The target is a bacterial CoA-binding domain-containing protein.

Target sequence: MMDLAPYQDPLTIQRVLHATRTIAVVGLSKNELRASYFVGYYLKRHGYRVIPVNPREPEILGETSYPSLRHAQDAVPEKIDLVNVFRAPDALPGIAEEAVAIGASTLWCQFGVINAEGAQIATDGGVTVVMDRCLKVEHARYVGRMHWLGFNTQRITAVRGQLQ

Starting minibinder sequence: DEEIEEIIRDFLRELREMFRDLVELIRDNPGISWDSIFSEDGEEIIQIFGPEFRVIMEDFIREMERLLQ

This is the structural model for those sequences.
């Protein structure tokens, strides 16, 4: 049984959320009722550059979709900071290898995407791993709500932000 | 007490924002309806809300425990 605690540290998650600008969403579905679509929609609405990675679609969320992380990184001028994964767990090792190869900072595996080999590959390549967490849920928790309140790290030392 | 009220206000705001995210999704994606969200086809979207509500509740409880010792 894999211990997930190393991949779910709140301070690491907060740093990742604030540092990230460009997100490749691997397994982003064109189906508007899938979790990947909702999360991709949310991220785009909140100012992230969202790049779909799905070989079956030419376009998702109004963005060009690429067949692989390599194709995406080669095609876009932005540095892909975060690789967000909505794929079966056994696909993770290959995705982790590509995340390392393109020099991404973070591999973020959504709910249920749990794979020890993938986590090890990313870690060995210097890529921060978040696992079995939803980027929307964590962003809303730490950043989205901070935006409404201004600066909100109220559980630590931050001054409460302005809402008026 | 001001601190208790602030924690309750934060909790209620977080719930409001969680539901607003869904409303905005439906509004901006006319192929989605409330009926489709609560059908078998919408299960994945609904399953985001369970964990999201759980973290909202965890944050609320943690702040109350900190305040009330």
């Amino acid at each position: 049984m894999m211990d997930l605690a190393p991949y779910q540290d709140p301070l690491t998650i907060q740093r990742v959320l604030h540092a990230t600008r460009t997100i490749a969403v691997v397994g982003l579905s064109k189906n508007e009722l899938r979790a990947s679509y909702f999360v991709g929609y949310y991220l785009k609405r909140h100012g992230y550059r969202v790049i779909p990675v799905n070989p079956r679609e030419p376009e998702i969320l109004g963005e060009t979709s690429y067949p692989s992380l390599r194709h995406a990184q080669d095609a876009v001028p932005e540095k892909i900071d975060l690789v967000n994964v909505f794929r079966a767990p056994d696909a993770l090792p290959g995705i982790a290898e590509e995340a390392v190869a393109i020099g991404a900072s973070t591999l973020w595996c959504q709910f249920g995407v749990i794979n020890a080999e993938g986590a090890q590959i990313a870690t060995d390549g210097g890529v921060t791993v978040v696992m079995d967490r939803c980027l929307k849920v964590e962003h809303a928790r730490y950043v989205g709500r901070m935006h409404w309140l201004g600066f909100n790290t109220q559980r630590i030392t931050a001054v409460r932000g302005q809402l008026q | 007490d001001e601190e208790i009220e602030e924690i309750i206000r934060d909790f209620l705001r977080e719930l409001r924002e969680m539901f607003r995210d869904l409303v905005e999704l439906i509004r901006d994606n006319p192929g989605i309806s409330w009926d489709s969200i609560f059908s078998e086809d919408g299960e994945e979207i609904i399953q985001i809300f369970g964990p999201e509500f759980r973290v909202i509740m965890e944050d609320f409880i943690r702040e109350m425990e900190r305040l009330l010792q």

Every structure and binding effect described here was computed rather than measured.

## Mutant 1: p.Ile48Trp

Ile48, on the binder's third helix, rested against target Ala35 and Phe38. The replacement p.Ile48Trp probably impaired binding severely, going by the prediction, and the starting design remained the baseline. The mutant could not be placed reliably on the target; presumably an indole was too bulky here.

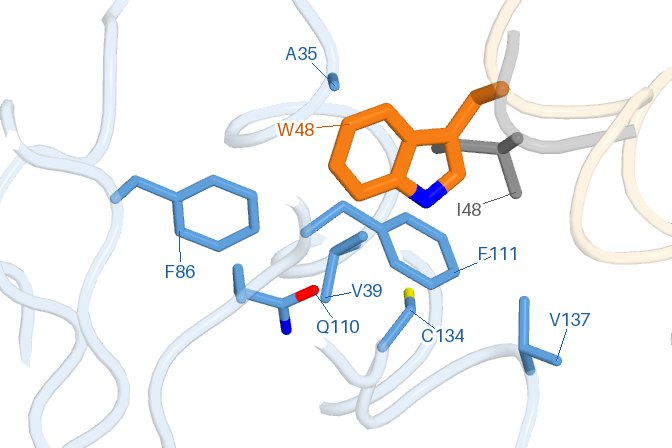
The p.Ile48Trp site, with the old side chain gray, the new one orange, and target residues including Ala35, Cys134 and Val137 blue. Dashes in these pictures mark polar contacts in a single prediction; only those that persist from model to model count as bonds in the text.

## Mutant 2: p.Asp21Tyr

Binder Asp21, on the first helix, lay against target Phe38, Tyr42 and Lys136, forming a salt bridge with the lysine. What p.Asp21Tyr did, basically, was reduce predicted binding sharply, and it was dropped.

The tyrosine still touched Phe38 and Tyr42, reached target Arg45 and hydrogen-bonded to target His46. But the salt bridge was gone, and binder Asn29 and Ser36 let go of target Tyr37 and Leu33, respectively. The new contacts apparently could not repay those losses.

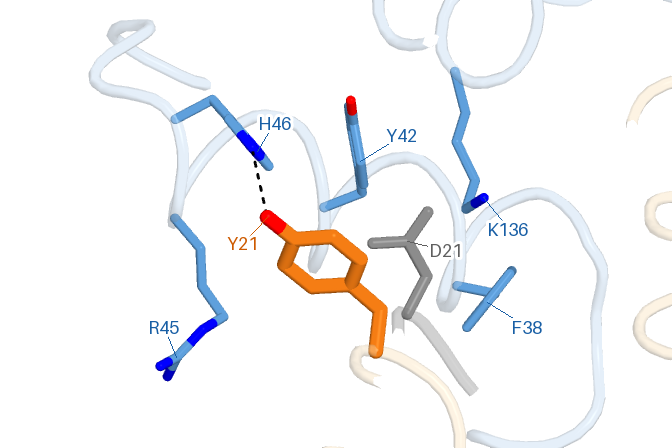
The p.Asp21Tyr site with target Phe38, Tyr42, Arg45, His46 and Lys136.

## Mutant 3: p.Glu52Leu

From the third helix, binder Glu52 also paired with target Lys136 and leaned on Val137. If p.Glu52Leu were introduced, the prediction ran, binding would weaken greatly, so the glutamate stayed.

Leucine only grazed target Lys136, Val137 and Ala140. Binder Pro51 gained contact with Val137, but binder Asp59 lost its salt bridge to target Arg141. Most likely a charge pair had been surrendered for very little hydrophobic packing.

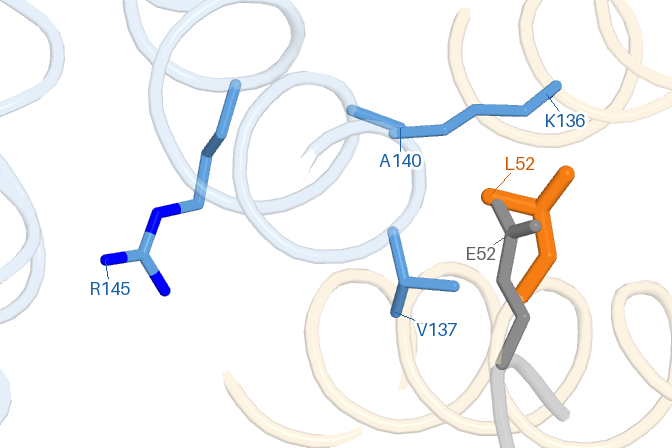
The p.Glu52Leu site with target Lys136, Val137, Ala140 and Arg145.

## Mutant 4: p.Leu22Phe

Binder Leu22, on the first helix, just brushed target Phe38. The modelled complex with the p.Leu22Phe mutant held less tightly than the baseline, and the replacement was discarded. Phenylalanine made the same glancing contact, so the contacts do not explain the loss.

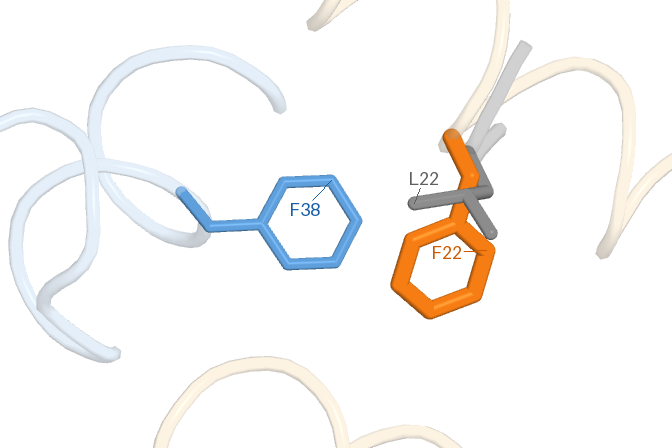
The p.Leu22Phe site with target Phe38.

## Mutant 5: p.Glu63Tyr

Glu63, late in the binder's third helix, had no lasting contact with the target. For predicted binding, p.Glu63Tyr was inconsequential, and it was not kept. The tyrosine did reach target Leu149 and Ile156, but this peripheral packing seemed to add little.

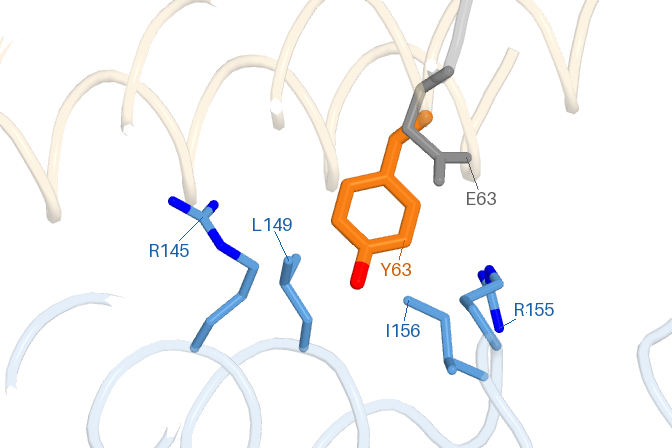
The p.Glu63Tyr site with target Arg145, Leu149, Arg155 and Ile156.

## Mutant 6: p.Glu52Lys

This replacement reversed the charge of binder Glu52, the partner of target Lys136. Relative to the baseline, p.Glu52Lys made the design a far poorer binder in the prediction, and it was rejected. No dependable binding arrangement emerged. As with leucine, the likely trouble was the missing carboxylate, perhaps compounded by repulsion between the lysines.

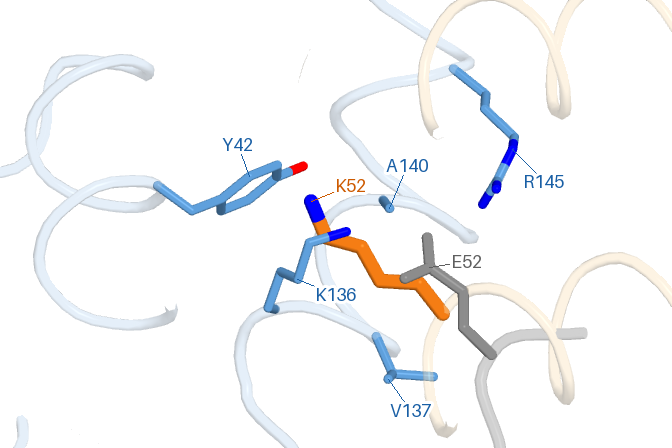
The p.Glu52Lys mutant laid onto the baseline's pose, with target Tyr42, Lys136, Val137 and Arg145.

## Mutant 7: p.Glu52Trp

Here a large aromatic replaced binder Glu52, which sat against target Lys136 and Val137. By the computation, p.Glu52Trp probably impaired binding badly, and the baseline stood. The binder's position was again uncertain. Aliphatic, basic and aromatic side chains had all fared poorly, suggesting that the negative charge mattered.

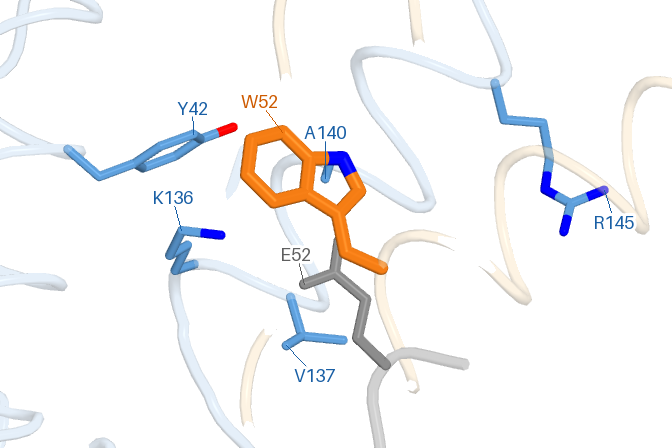
The p.Glu52Trp site with target Tyr42, Lys136, Val137 and Ala140.

## Mutant 8: p.Asp28Gln

Asp28, ending the binder's first helix, touched and hydrogen-bonded to target Tyr41 and formed a salt bridge with target Arg45. In essence, p.Asp28Gln reduced predicted binding, and it was set aside.

Glutamine still touched Tyr41 but made neither polar interaction, and the backbone hydrogen bond between binder Glu24 and that tyrosine also went. The short carboxylate may have organized this small network.

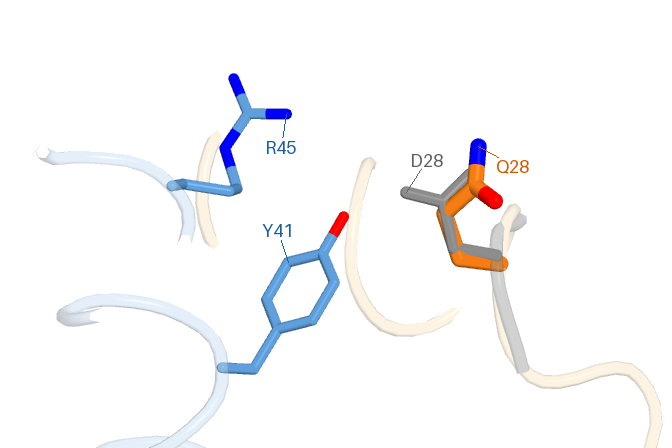
The p.Asp28Gln site with target Tyr41 and Arg45.

## Mutant 9: p.Leu25Phe

Binder Leu25, on the first helix, nestled among target Tyr37, Phe38 and Tyr41. With p.Leu25Phe introduced, binding was expected to improve, and this mutant became the baseline.

Phenylalanine met the same residues, and a ring plausibly fitted this aromatic cluster better than leucine did. Elsewhere, binder Glu52 gained packing against target Lys136, while binder Asp21 and Asn29 lost their packing against target Phe38 and Tyr37, respectively.

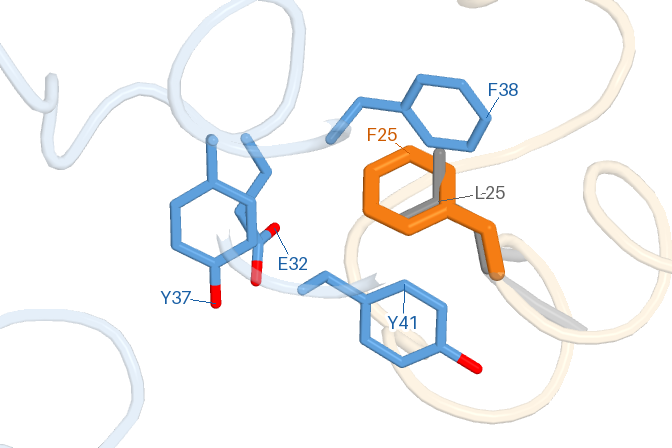
The p.Leu25Phe site with target Glu32, Tyr37, Phe38 and Tyr41.

## Mutant 10: p.Phe25Arg

The binder's new Phe25, lying against target Tyr37, Phe38 and Tyr41, was changed to arginine. The p.Phe25Arg complex was predicted to be much looser than the baseline, so phenylalanine stayed. The mutant found no convincing seat on the target. A patch that accepted leucine and preferred phenylalanine presumably could not offset the cost of burying a charge.

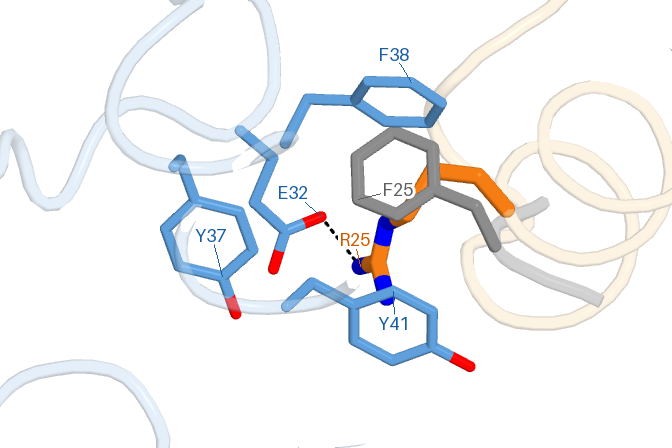
The p.Phe25Arg site with target Glu32, Tyr37, Phe38 and Tyr41.

## Mutant 11: p.Ile7Val

Ile7, early in the binder's first helix, made no consistent target contact. For computed binding, p.Ile7Val was of little consequence, and it was not carried forward. Valine merely skimmed target Trp148, so the position probably lay too far out for a methyl group to matter.

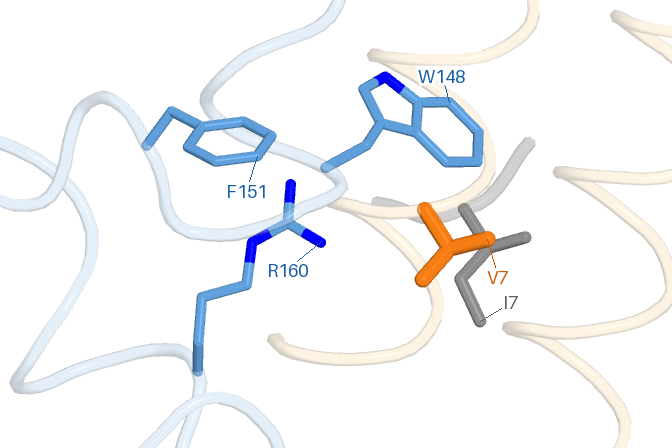
The p.Ile7Val site with target Trp148, Phe151 and Arg160.

## Mutant 12: p.Ile48Val

The same trimming was applied to binder Ile48, which contacted target Ala35 and Phe38. Compared with the baseline, p.Ile48Val gave a poorer predicted binder, and isoleucine was retained.

Valine kept Phe38 but no longer reached Ala35, and binder Glu52 lost its packing against target Lys136. Taken with the tryptophan result, this suggested a snug site that valine underfilled and tryptophan overfilled.

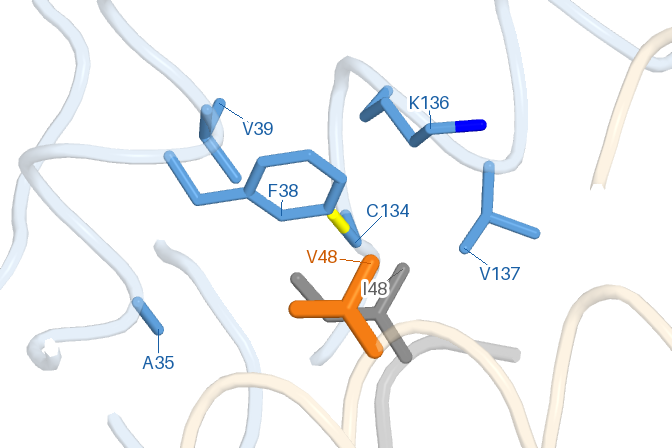
The p.Ile48Val site with target Ala35, Phe38, Val39 and Lys136.

## Mutant 13: p.Pro51Asn

Pro51, within the binder's third helix, lay against target Phe111. On the modelling, p.Pro51Asn probably improved binding, and it joined p.Leu25Phe in the baseline.

Asparagine still touched Phe111, but the binder shifted on the target. Binder Ile48 now reached target Cys134, while target Trp148 gained a hydrogen bond from binder Glu17 and packing from binder Arg20. Proline restricts the backbone and lacks an amide hydrogen, so its removal may have let the helix settle better.

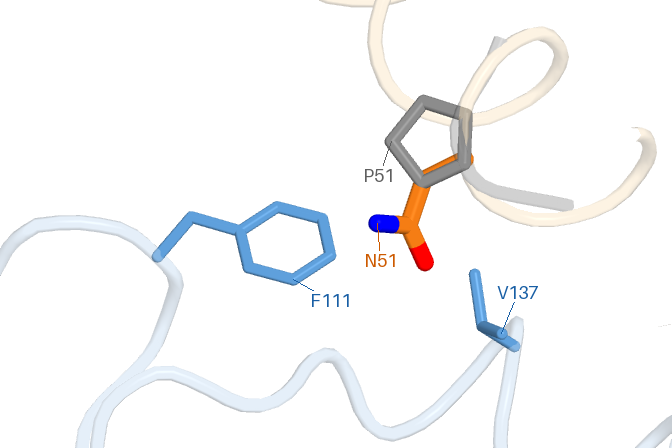
The p.Pro51Asn site with target Phe111 and Val137.

## Mutant 14: p.Val55Thr

Binder Val55, a turn further along, leaned on target Arg141. What p.Val55Thr did, basically, was leave predicted binding about as it was, and valine stayed. Threonine, nearly the same shape, kept the contact, and its hydroxyl seemed neither to help nor to hurt.

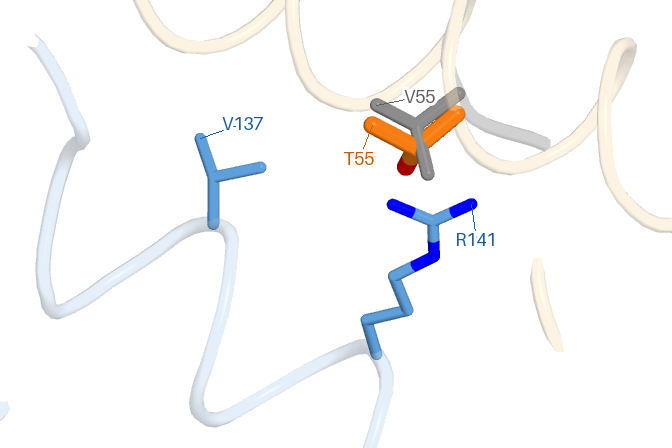
The p.Val55Thr site with target Val137 and Arg141.

## Mutant 15: p.Asp1Ser

Asp1, at the binder's amino terminus, had no stable partner on the target. If p.Asp1Ser were introduced, binding was predicted to stay about the same, so the baseline was unchanged. Serine found no partner either. Binder Glu17 and Arg20 lost their contacts with target Trp148, hinting that those were dispensable.

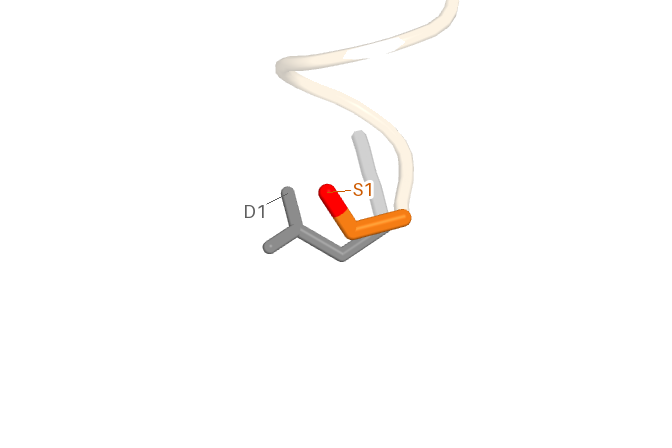
The p.Asp1Ser site, with no target residue near enough to draw.

## Mutant 16: p.Glu17Gly

Binder Glu17, on the first helix, touched and hydrogen-bonded to target Trp148. The modelled p.Glu17Gly complex held about as tightly as the baseline, and the replacement was not adopted.

Glycine made no persistent contact, and binder Arg20 also left Trp148. The predicted gain from p.Pro51Asn therefore probably owed little to that tryptophan.

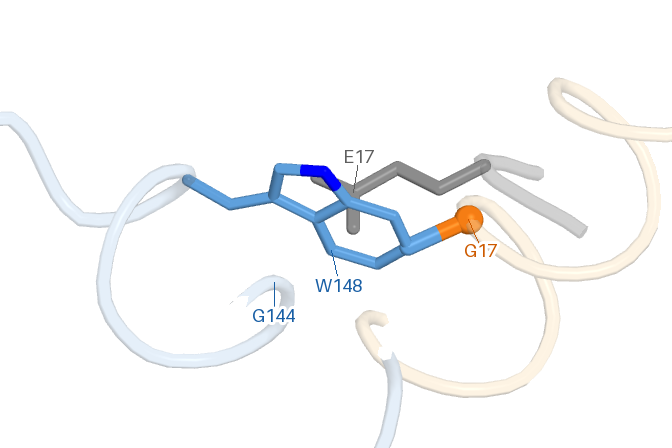
The p.Glu17Gly site with target Gly144 and Trp148.

## The resulting design

The best design carried p.Leu25Phe and p.Pro51Asn. It was predicted to bind far better than the starting design, with a confidently modelled interface.

Final sequence: DEEIEEIIRDFLRELREMFRDLVEFIRDNPGISWDSIFSEDGEEIIQIFGNEFRVIMEDFIREMERLLQ

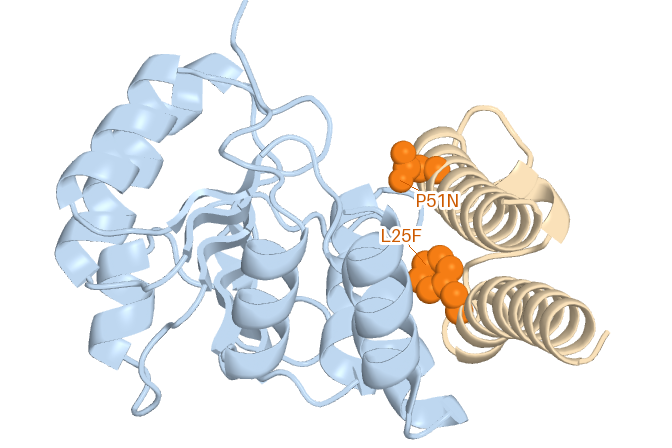
The whole final complex, with the target pale blue, the binder pale orange, and the side chains from p.Leu25Phe and p.Pro51Asn as orange spheres.

The predictions favored a closely fitted hydrophobic center flanked by acids. At binder position 25, phenylalanine suited target Tyr37, Phe38 and Tyr41 best of the residues tried, and at position 48 isoleucine fitted against target Ala35 and Phe38. Binder Ile45 and Phe49 also met Phe38 but were never varied. Carboxylates were preferred at binder positions 21 and 52, facing target Lys136, and at 28, facing target Tyr41 and Arg45. Asparagine was favored over proline at binder position 51.

The predictions argued against removing those acids, putting arginine at binder position 25, enlarging or shrinking binder Ile48, or placing phenylalanine at position 22. They were largely indifferent to the replacements tried at binder positions 1, 7, 17, 55 and 63.